Target, a TY-Chap N-terminal domain-containing protein from an Actinomycetes bacterium: MESTIFEYLASRKGKQFTIESLSNVYTGIYFQGYSEPGGYITVEAASNISVKPPLDADNRKGLIKIGWEPPSDGLPNFIKFLDLKESENAEIAKLFVETLQDGYKLEIGTFKVEV

Starting antibody Fv: VH: DVQLQESGPSLVKPSQTLSLTCSVTGDSITSGYWSWIRKFPGNRLEYMGYVSYSGDTYYNPSLKSRISITRDTSKNQYYLDLNSVTTEDTATYYCANSRGDYWGQGTLVTVSA VL: DIVLTQSPATLSVTPGNSVSLSCRASQSINYFLHWYQQKSHESPRLLIKYASMSESGIPSRFSGSGSGTDFTLSINSVETEDFGMYFCQQHFDEPVTFGGGTKLEIK

The predicted pose of the binder on its target:
Amino acid sequence: MESTIFEYLASRKGKQFTIESLSNVYTGIYFQGYSEPGGYITVEAASNISVKPPLDADNRKGLIKIGWEPPSDGLPNFIKFLDLKESENAEIAKLFVETLQDGYKLEIGTFKVEV
Amino acid sequence: DVQLQESGPSLVKPSQTLSLTCSVTGDSITSGYWSWIRKFPGNRLEYMGYVSYSGDTYYNPSLKSRISITRDTSKNQYYLDLNSVTTEDTATYYCANSRGDYWGQGTLVTVSA
Amino acid sequence: DIVLTQSPATLSVTPGNSVSLSCRASQSINYFLHWYQQKSHESPRLLIKYASMSESGIPSRFSGSGSGTDFTLSINSVETEDFGMYFCQQHFDEPVTFGGGTKLEIK
């Protein structure tokens, strides 16, 4: 899982990337990332705009505990503005797996990523 | 408390190389990335380029063959060299961290015969 | 290059009134837009990052909004210390570019 994400991030080109997650619980889980000048990465995690059935309070608490900024005016997804260390591909892969497990509350073996 | 200070000549002749130094205190230049920006007469700002924490550089394509940004980590300094200057390069030159939180006070460089 | 167009070029205001400054991008830059203030004989000061997030220590009367191509810096109840130049900057794509500025001056 984590290595699949890492390999995708290491091979990707361009300014933006998207990673979708398939599970038996939700549809519409995805992550997006944007490369900024200077090597910084900004990442988004899907919110109730796309996720069905809707995420509940426990999901929201888990996402915030990980450090995701909740949706707001003009920013409809959960957002993280990564520092330079966090912007490394290995750290992004760890974050996305942690987010699937501890934010979206998915059990190991019940979800996979599509790149 | 991070501080940046530009230094270098205030007058450069056309066709010469403009060379400036940015001295950084309060943080290591190996912990972020560091930029040069200039402001022309008439308040137009131009982002010139940066040097990263690992020593990699980016240069604005408008300057690409004329610009060089280097660093000396032992002095905690980074440098701008701009080759083959013309009077159009007269500007106030700023060093800044790339997040834009900290700027030097700026140094006016006049290119004149 | 991504062009940022700021308007108006000059904005005259009586202290105590509120104003809005506009920045428009030539293509979508999502939320990757910063606002700077520059007073006479000073360096630029970061006010708002990522279109809407206030920098630490910035007075609450400053706020930013917008996404995509249209962005606004709002100053509620302008104070005399607020007069000067305001620039927007995009950091969505290289080269990083700035707007032409709006001069905020006393009416």

The site spans strand residues Tyr34, Glu36, Pro37, Gly39, Tyr40, Thr42, Ile79 and Phe81, and loop residues Lys15, Gly38, Glu69, Leu75, Leu84 and Glu88. Target residues have no prefix, while H: and L: mark the antibody's heavy and light chains, each numbered sequentially.

All structures and binding effects here come from computation rather than laboratory tests. Each trial edits the incumbent, the best design so far, and only edits that improve on it are carried forward.

## Trial 1

Is L:Phe32→Ile + L:His91→Met predicted to bind better? In CDR-L1, L:Phe32 packs against Tyr34, Glu36 and Thr42. In CDR-L3, L:His91 hydrogen-bonds to Glu36 and touches Pro37.

Result: No, predicted worse. No reliable pose emerges. Isoleucine lacks the flat ring and methionine the hydrogen-bond donor, and either loss could matter.

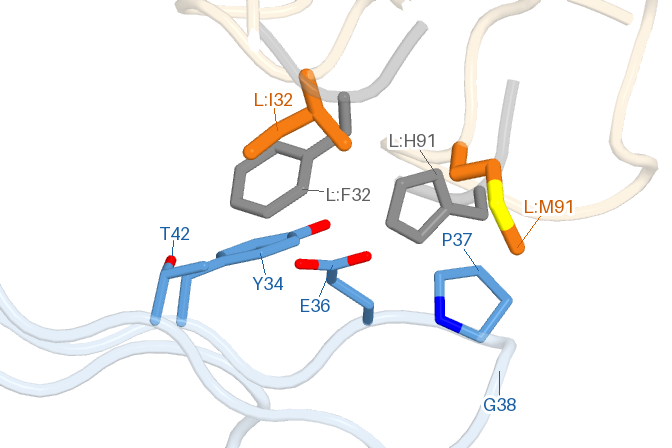
L:Phe32→Ile + L:His91→Met near Tyr34, Glu36 and Pro37, with old side chains gray, new ones orange and target residues blue. Only one of the repeated predictions is pictured each time, with dashes for its possible hydrogen bonds; the text follows the consensus of the predictions, so the two can differ.

## Trial 2

Would L:Tyr50→Leu + L:Glu94→Asn leave binding unaffected? L:Tyr50, in CDR-L2, hydrogen-bonds to Glu36 and packs against it and Phe81. L:Glu94, in CDR-L3, rests on Pro37.

Result: Yes, predicted essentially unaffected, so the incumbent stays. L:Asn94 keeps Pro37, and L:Leu50 keeps only Phe81. L:Met53 leaves Phe81, but H:Arg99, L:His34 and L:Lys49 reach it, perhaps offsetting the lost hydrogen bond.

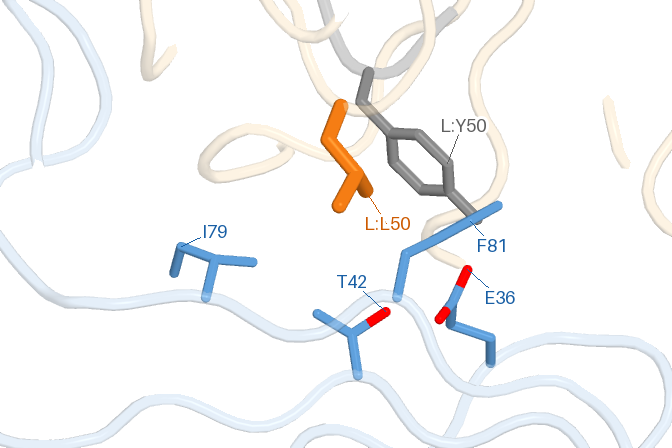
L:Tyr50→Leu near Glu36 and Phe81.

## Trial 3

What is the expected effect of L:Tyr31→Trp + L:Tyr50→Leu? L:Tyr31, in CDR-L1, lies against Thr42, Leu75 and Ile79 and hydrogen-bonds to Glu44. L:Tyr50 bridges Glu36 and Phe81.

Result: Expected to diminish binding greatly, with no dependable pose. Since L:Leu50 was tolerated in trial 2, suspicion falls on the tryptophan's bulk.

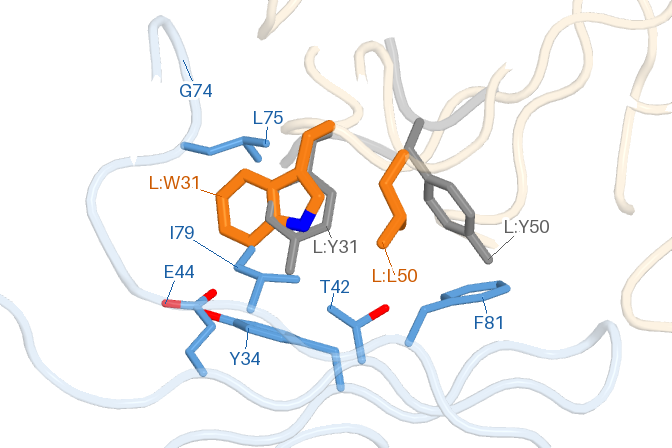
L:Tyr31→Trp + L:Tyr50→Leu near Thr42, Leu75, Ile79 and Phe81.

## Trial 4

Does H:Tyr50→Leu + L:Phe92→Leu make a better predicted binder? H:Tyr50, in CDR-H2, covers Gly38. L:Phe92, in CDR-L3, meets Lys15 through packing and a backbone hydrogen bond.

Result: No, predicted far worse. The placement becomes uncertain. Glycine exposes its backbone, which a flat ring may cover better than leucine, though either edit could be responsible.

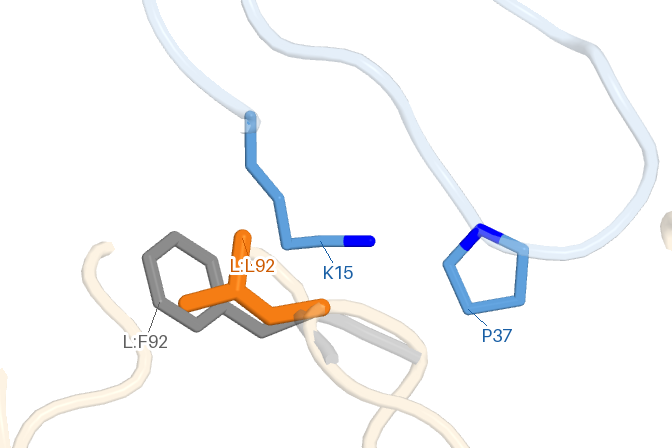
L:Phe92→Leu near Lys15 and Pro37.

## Trial 5

Is it true that L:Tyr50→Ser + L:Glu94→Gly would leave binding unchanged? The old residues touch Glu36 and Phe81, and Pro37, respectively.

Result: No, predicted binding would drop sharply. No trustworthy pose remains. The larger replacements in trial 2 were tolerated, suggesting that at least one position needs side-chain volume.

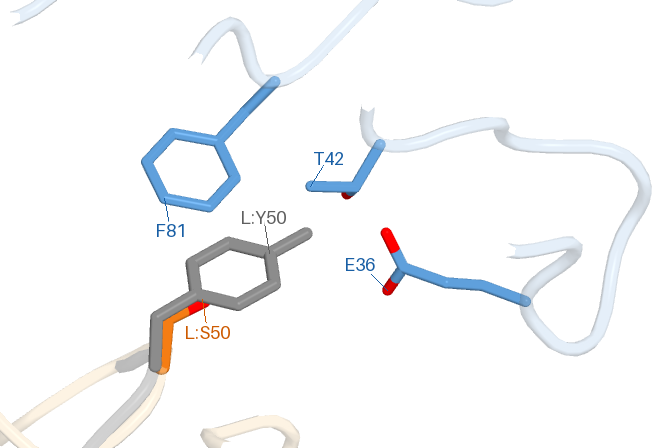
L:Tyr50→Ser near Glu36 and Phe81, overlaid on the earlier design's pose.

## Trial 6

How is L:Tyr31→Leu + L:Tyr50→Trp expected to affect binding? L:Tyr31 contacts Thr42, Glu44, Leu75 and Ile79, while L:Tyr50 contacts Glu36 and Phe81.

Result: Expected to weaken it severely. The docking is unresolved. Tryptophan may crowd the strands, or leucine may fit poorly beside Leu75.

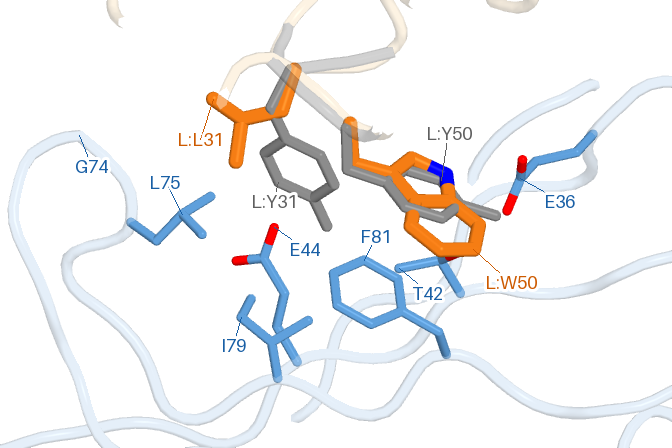
L:Tyr31→Leu + L:Tyr50→Trp near Glu36, Leu75 and Phe81, overlaid on the earlier design's pose.

## Trial 7

Is H:Tyr33→His + L:Tyr31→Lys predicted to be the better binder? H:Tyr33, in CDR-H1, sits on Gly38, and L:Tyr31 reaches Thr42, Glu44, Leu75 and Ile79.

Result: No, predicted much worse, without a credible pose. Lysine could pair with Glu44, but its charge may sit badly beside Leu75 and Ile79. Histidine also offers Gly38 a smaller ring.

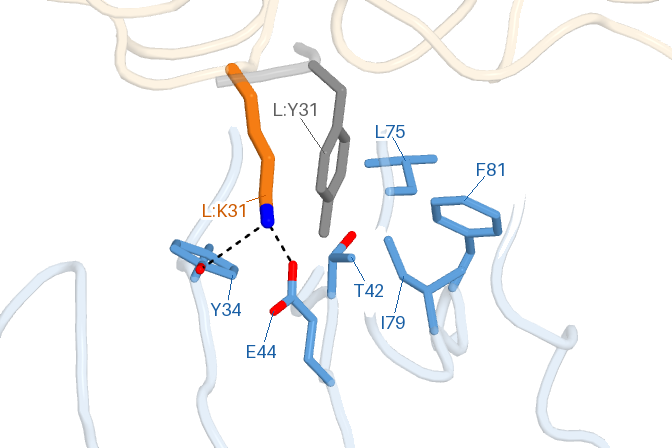
L:Tyr31→Lys near Glu44, Leu75 and Ile79.

## Trial 8

Would binding be unaffected by L:Tyr50→Arg + L:Asp93→Ile? L:Tyr50 spans Glu36 and Phe81, while L:Asp93, in CDR-L3, only grazes Lys15 and Pro37.

Result: No, modelled binding would fall steeply. No pose is convincing. Arginine complements Glu36 in charge but may fit poorly, and isoleucine removes an acid near Lys15.

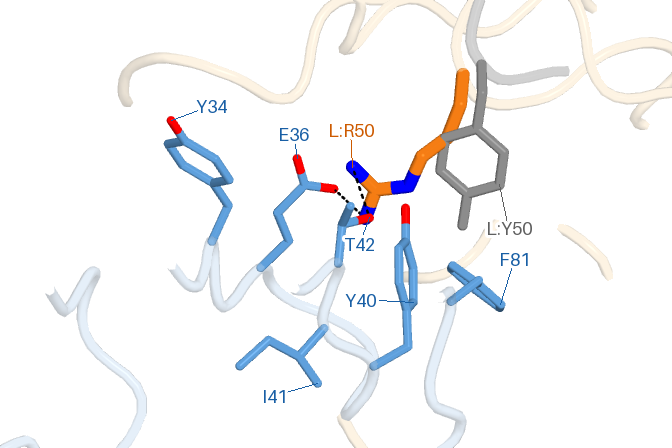
L:Tyr50→Arg near Glu36 and Phe81.

## Trial 9

What should we expect from H:Tyr50→Gln + L:Tyr31→Trp? H:Tyr50 covers Gly38, and L:Tyr31 contacts Thr42, Glu44, Leu75 and Ile79.

Result: Expected to diminish binding greatly. The pose is unreliable. L:Trp31 has now fared badly with different partners, hinting at crowding, although losing the ring over Gly38 could also explain this.

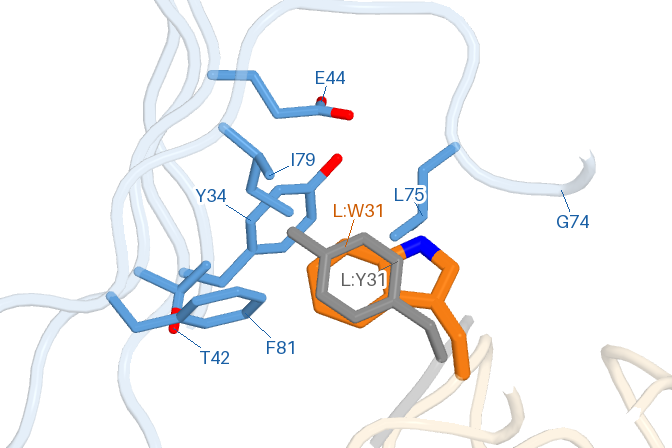
L:Tyr31→Trp near Thr42, Leu75 and Ile79.

## Trial 10

Is H:Arg99→Glu + L:Asp93→Ser predicted to improve binding? H:Arg99, in CDR-H3, packs against Tyr40, and L:Asp93 brushes Lys15 and Pro37.

Result: No, predicted far worse, with no settled pose. Glutamate may suit Tyr40's ring and this acidic surface poorly, while serine gives up any charge attraction to Lys15.

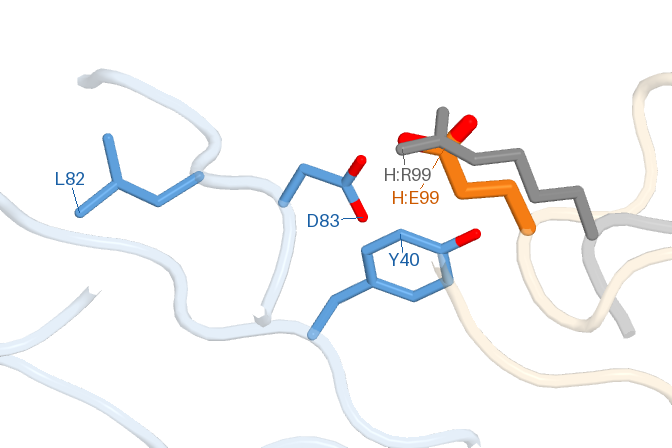
H:Arg99→Glu near Tyr40 and Asp83.

## Trial 11

Would H:Tyr33→Trp + L:Asp93→Arg leave binding as it is? H:Tyr33 rests on Gly38, and L:Asp93 lies just within reach of Lys15 and Pro37.

Result: No, predicted binding would drop. The placement is doubtful. Arginine may repel Lys15, or tryptophan may be too large over Gly38.

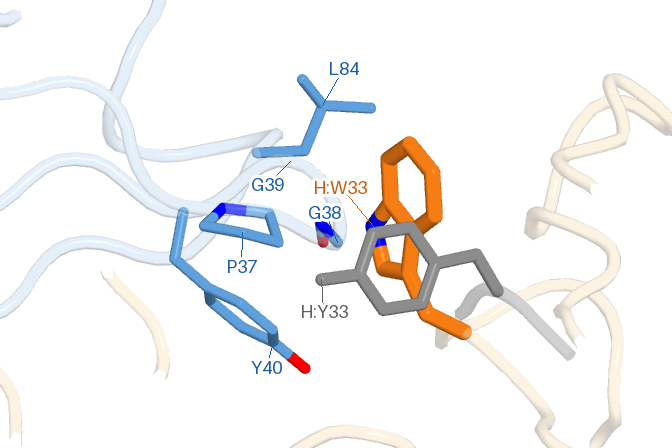
H:Tyr33→Trp near Gly38, Gly39 and Leu84.

## Trial 12

What is the expected effect of H:Tyr53→Lys + L:Met53→Phe? H:Tyr53, in CDR-H2, leans on Leu84, and L:Met53, in CDR-L2, on Phe81.

Result: Expected to enhance binding, making this the incumbent. H:Lys53 forms a salt bridge with Glu88. L:Phe53 keeps Phe81 and adds Glu69 and Leu75. Charge pairing and broader packing are both plausible contributors.

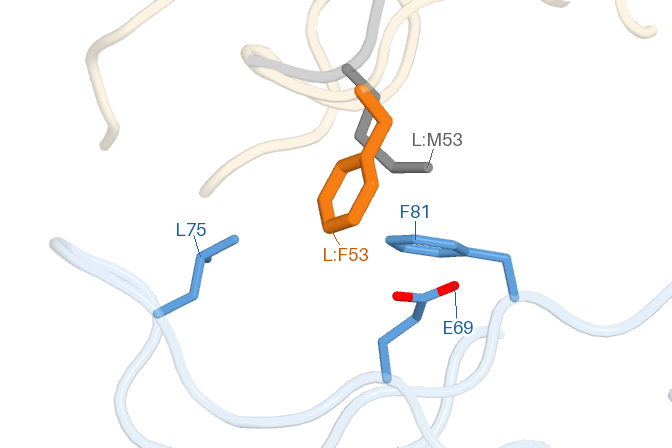
L:Met53→Phe near Glu69, Leu75 and Phe81.

## Trial 13

Is H:Arg99→Met + L:Phe32→Tyr predicted to bind better? H:Arg99 lies against Tyr40, and L:Phe32 against Tyr34, Glu36 and Thr42.

Result: Yes, predicted better, and it becomes the incumbent. Both replacements keep those partners, while L:Phe92 moves its packing and backbone hydrogen bond from Lys15 to Tyr34. Methionine may cover Tyr40 without the cost of burying a charge, but the contacts do not settle the cause.

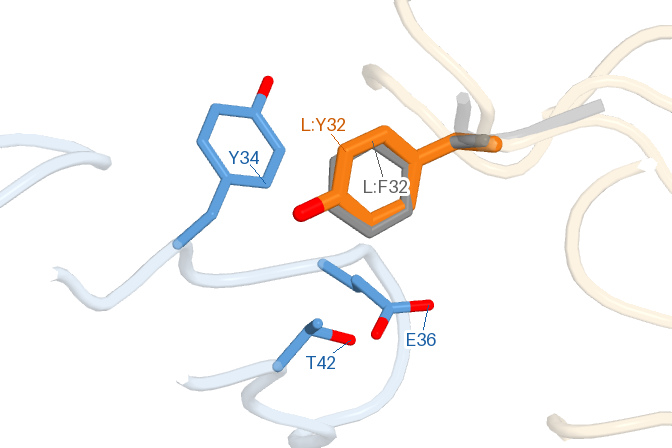
L:Phe32→Tyr near Tyr34, Glu36 and Thr42.

## Trial 14

Would L:Tyr32→Ile + L:Phe53→Met leave binding unaffected? L:Tyr32 touches Tyr34, Glu36 and Thr42, and L:Phe53 touches Glu69, Leu75 and Phe81.

Result: No, predicted binding would drop sharply. L:Ile32 loses Thr42, L:Met53 retains only Phe81, and L:His91 switches its hydrogen bond from Glu36 to the backbone of Pro37. The rings probably span surfaces that these aliphatic side chains cannot.

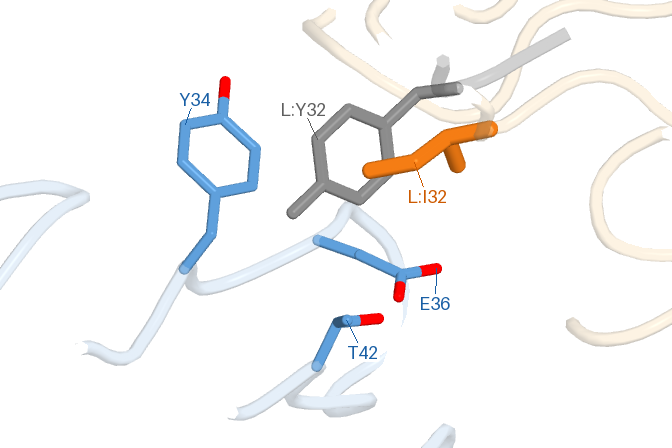
L:Tyr32→Ile near Tyr34, Glu36 and Thr42.

## Trial 15

How should H:Tyr33→Arg + L:Phe92→Gly affect binding? H:Tyr33 now covers Gly38, Gly39 and Leu84. L:Phe92 packs against Tyr34 and makes a backbone hydrogen bond to it.

Result: Expected to diminish it greatly, leaving no dependable pose. Arginine brings charge to a nonpolar patch, while glycine removes a ring and may loosen the loop.

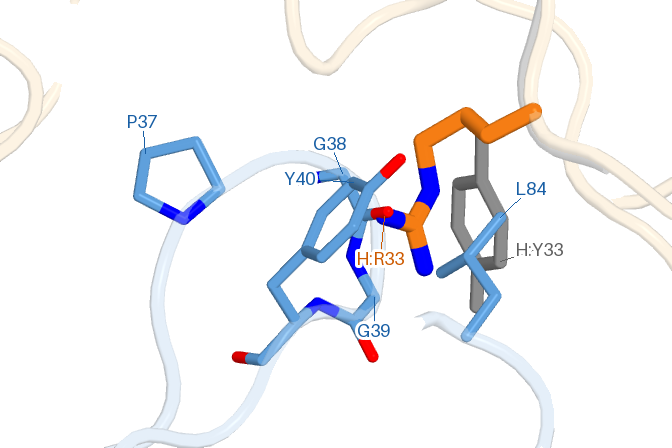
H:Tyr33→Arg near Gly38, Gly39 and Leu84, overlaid on the earlier design's pose.

## Trial 16

Does L:Tyr31→Ile + L:Tyr32→Phe give a better predicted binder? L:Tyr31 now packs against Thr42, Leu75, Ile79 and Phe81 and hydrogen-bonds to Glu44. L:Tyr32 meets Tyr34, Glu36 and Thr42.

Result: Yes, predicted better, so this is the new incumbent. L:Phe32 keeps the same partners, while L:Ile31 touches only Leu75 and Phe81. Shedding contacts does not explain a gain, though compact isoleucine may fit with less strain. The similar leucine was tried only alongside L:Trp50, which may account for that outcome.

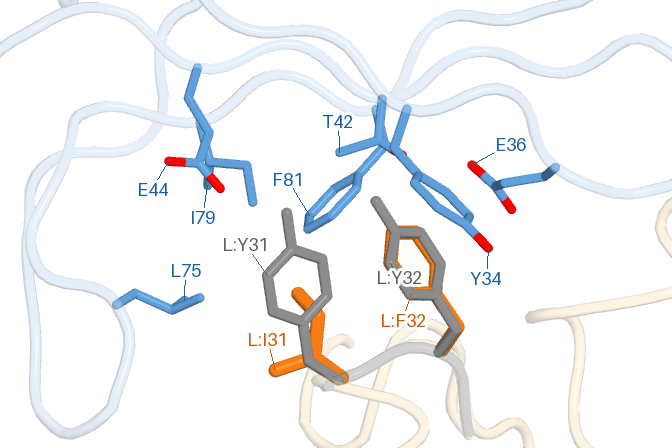
L:Tyr31→Ile + L:Tyr32→Phe near Tyr34, Glu36, Leu75 and Phe81.

## Trial 17

Is it true that H:Lys53→Glu + L:His91→Phe would leave binding unchanged? H:Lys53 pairs with Glu88 and hydrogen-bonds to the backbone of Leu84. L:His91 hydrogen-bonds to Glu36 and packs against it and Pro37.

Result: No, predicted binding would fall steeply. No reliable pose survives. Glutamate probably repels Glu88, and phenylalanine cannot donate a hydrogen bond to Glu36.

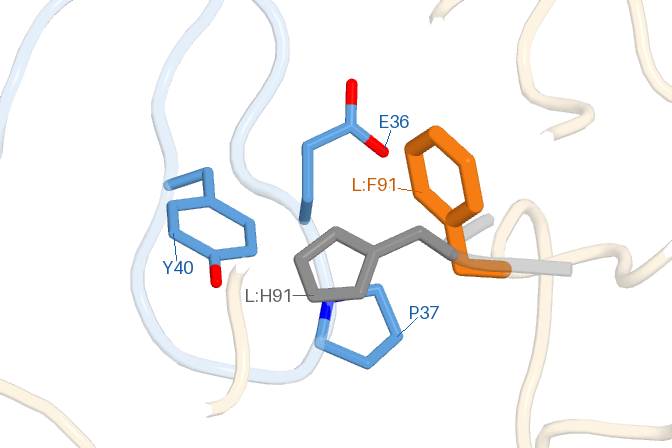
L:His91→Phe near Glu36 and Pro37.

## Trial 18

What is the expected effect of H:Tyr50→Ser + L:Phe53→Asn? H:Tyr50 covers Gly38, and L:Phe53 spans Glu69, Leu75 and Phe81.

Result: Expected to diminish binding greatly. H:Ser50 hardly reaches Gly38, and L:Asn53 keeps only Leu75. The antibody shifts: H:Tyr33 leaves Gly38, Gly39 and Leu84 for Tyr40, and H:Tyr58 moves onto the glycines. The lost rings probably helped hold the orientation.

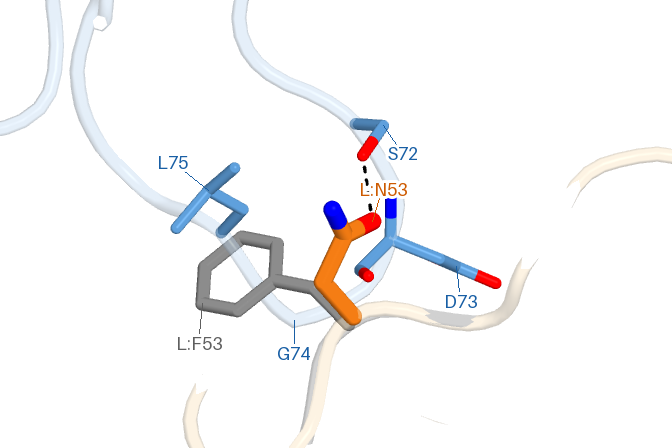
L:Phe53→Asn near Gly74 and Leu75, with the old binder overlaid on the new pose.

## What the predictions favor

The best design comes from trial 16 and carries H:Tyr53→Lys + H:Arg99→Met + L:Tyr31→Ile + L:Met53→Phe. It is predicted to bind far better than the start, with a confidently modelled interface.

Final sequence: VH: DVQLQESGPSLVKPSQTLSLTCSVTGDSITSGYWSWIRKFPGNRLEYMGYVSKSGDTYYNPSLKSRISITRDTSKNQYYLDLNSVTTEDTATYYCANSMGDYWGQGTLVTVSA VL: DIVLTQSPATLSVTPGNSVSLSCRASQSINIFLHWYQQKSHESPRLLIKYASFSESGIPSRFSGSGSGTDFTLSINSVETEDFGMYFCQQHFDEPVTFGGGTKLEIK

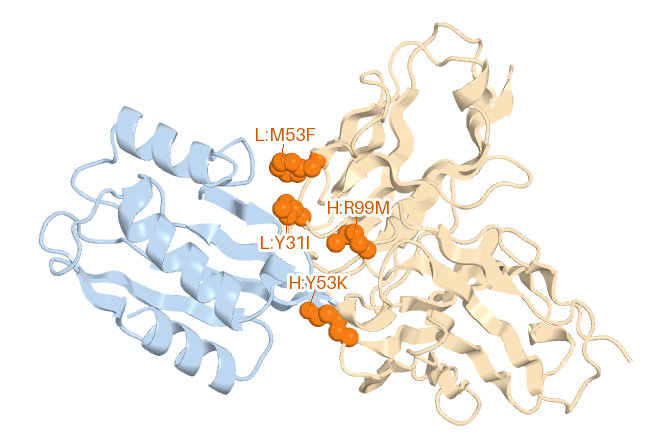
The final complex, with the target pale blue, the binder pale orange and side chains that differ from the start as orange spheres.

Because edits came in pairs, preferences at single positions are inferences. The predictions favor aromatic cover: H:Tyr33 and H:Tyr50 over Gly38, phenylalanine or tyrosine at L:32 across Tyr34, Glu36 and Thr42, and L:Phe92 against Tyr34. They also favor nonpolar packing, with L:Ile31 and L:Phe53 on Leu75 and Phe81, and H:Met99 on Tyr40.

The preferred polar partners are L:His91 for Glu36, H:Lys53 for Glu88, and L:Asp93, which forms a salt bridge with Lys15 in the final model. L:Tyr50 serves both Glu36 and Phe81, although leucine there was tolerated alongside L:Asn94.

The predictions argue against tryptophan at H:33, L:31 or L:50, glutamate at H:53 or H:99, positive charge at H:33, L:31, L:50 or L:93, and trading the rings at H:50, L:32, L:53 or L:92 for nonaromatic side chains.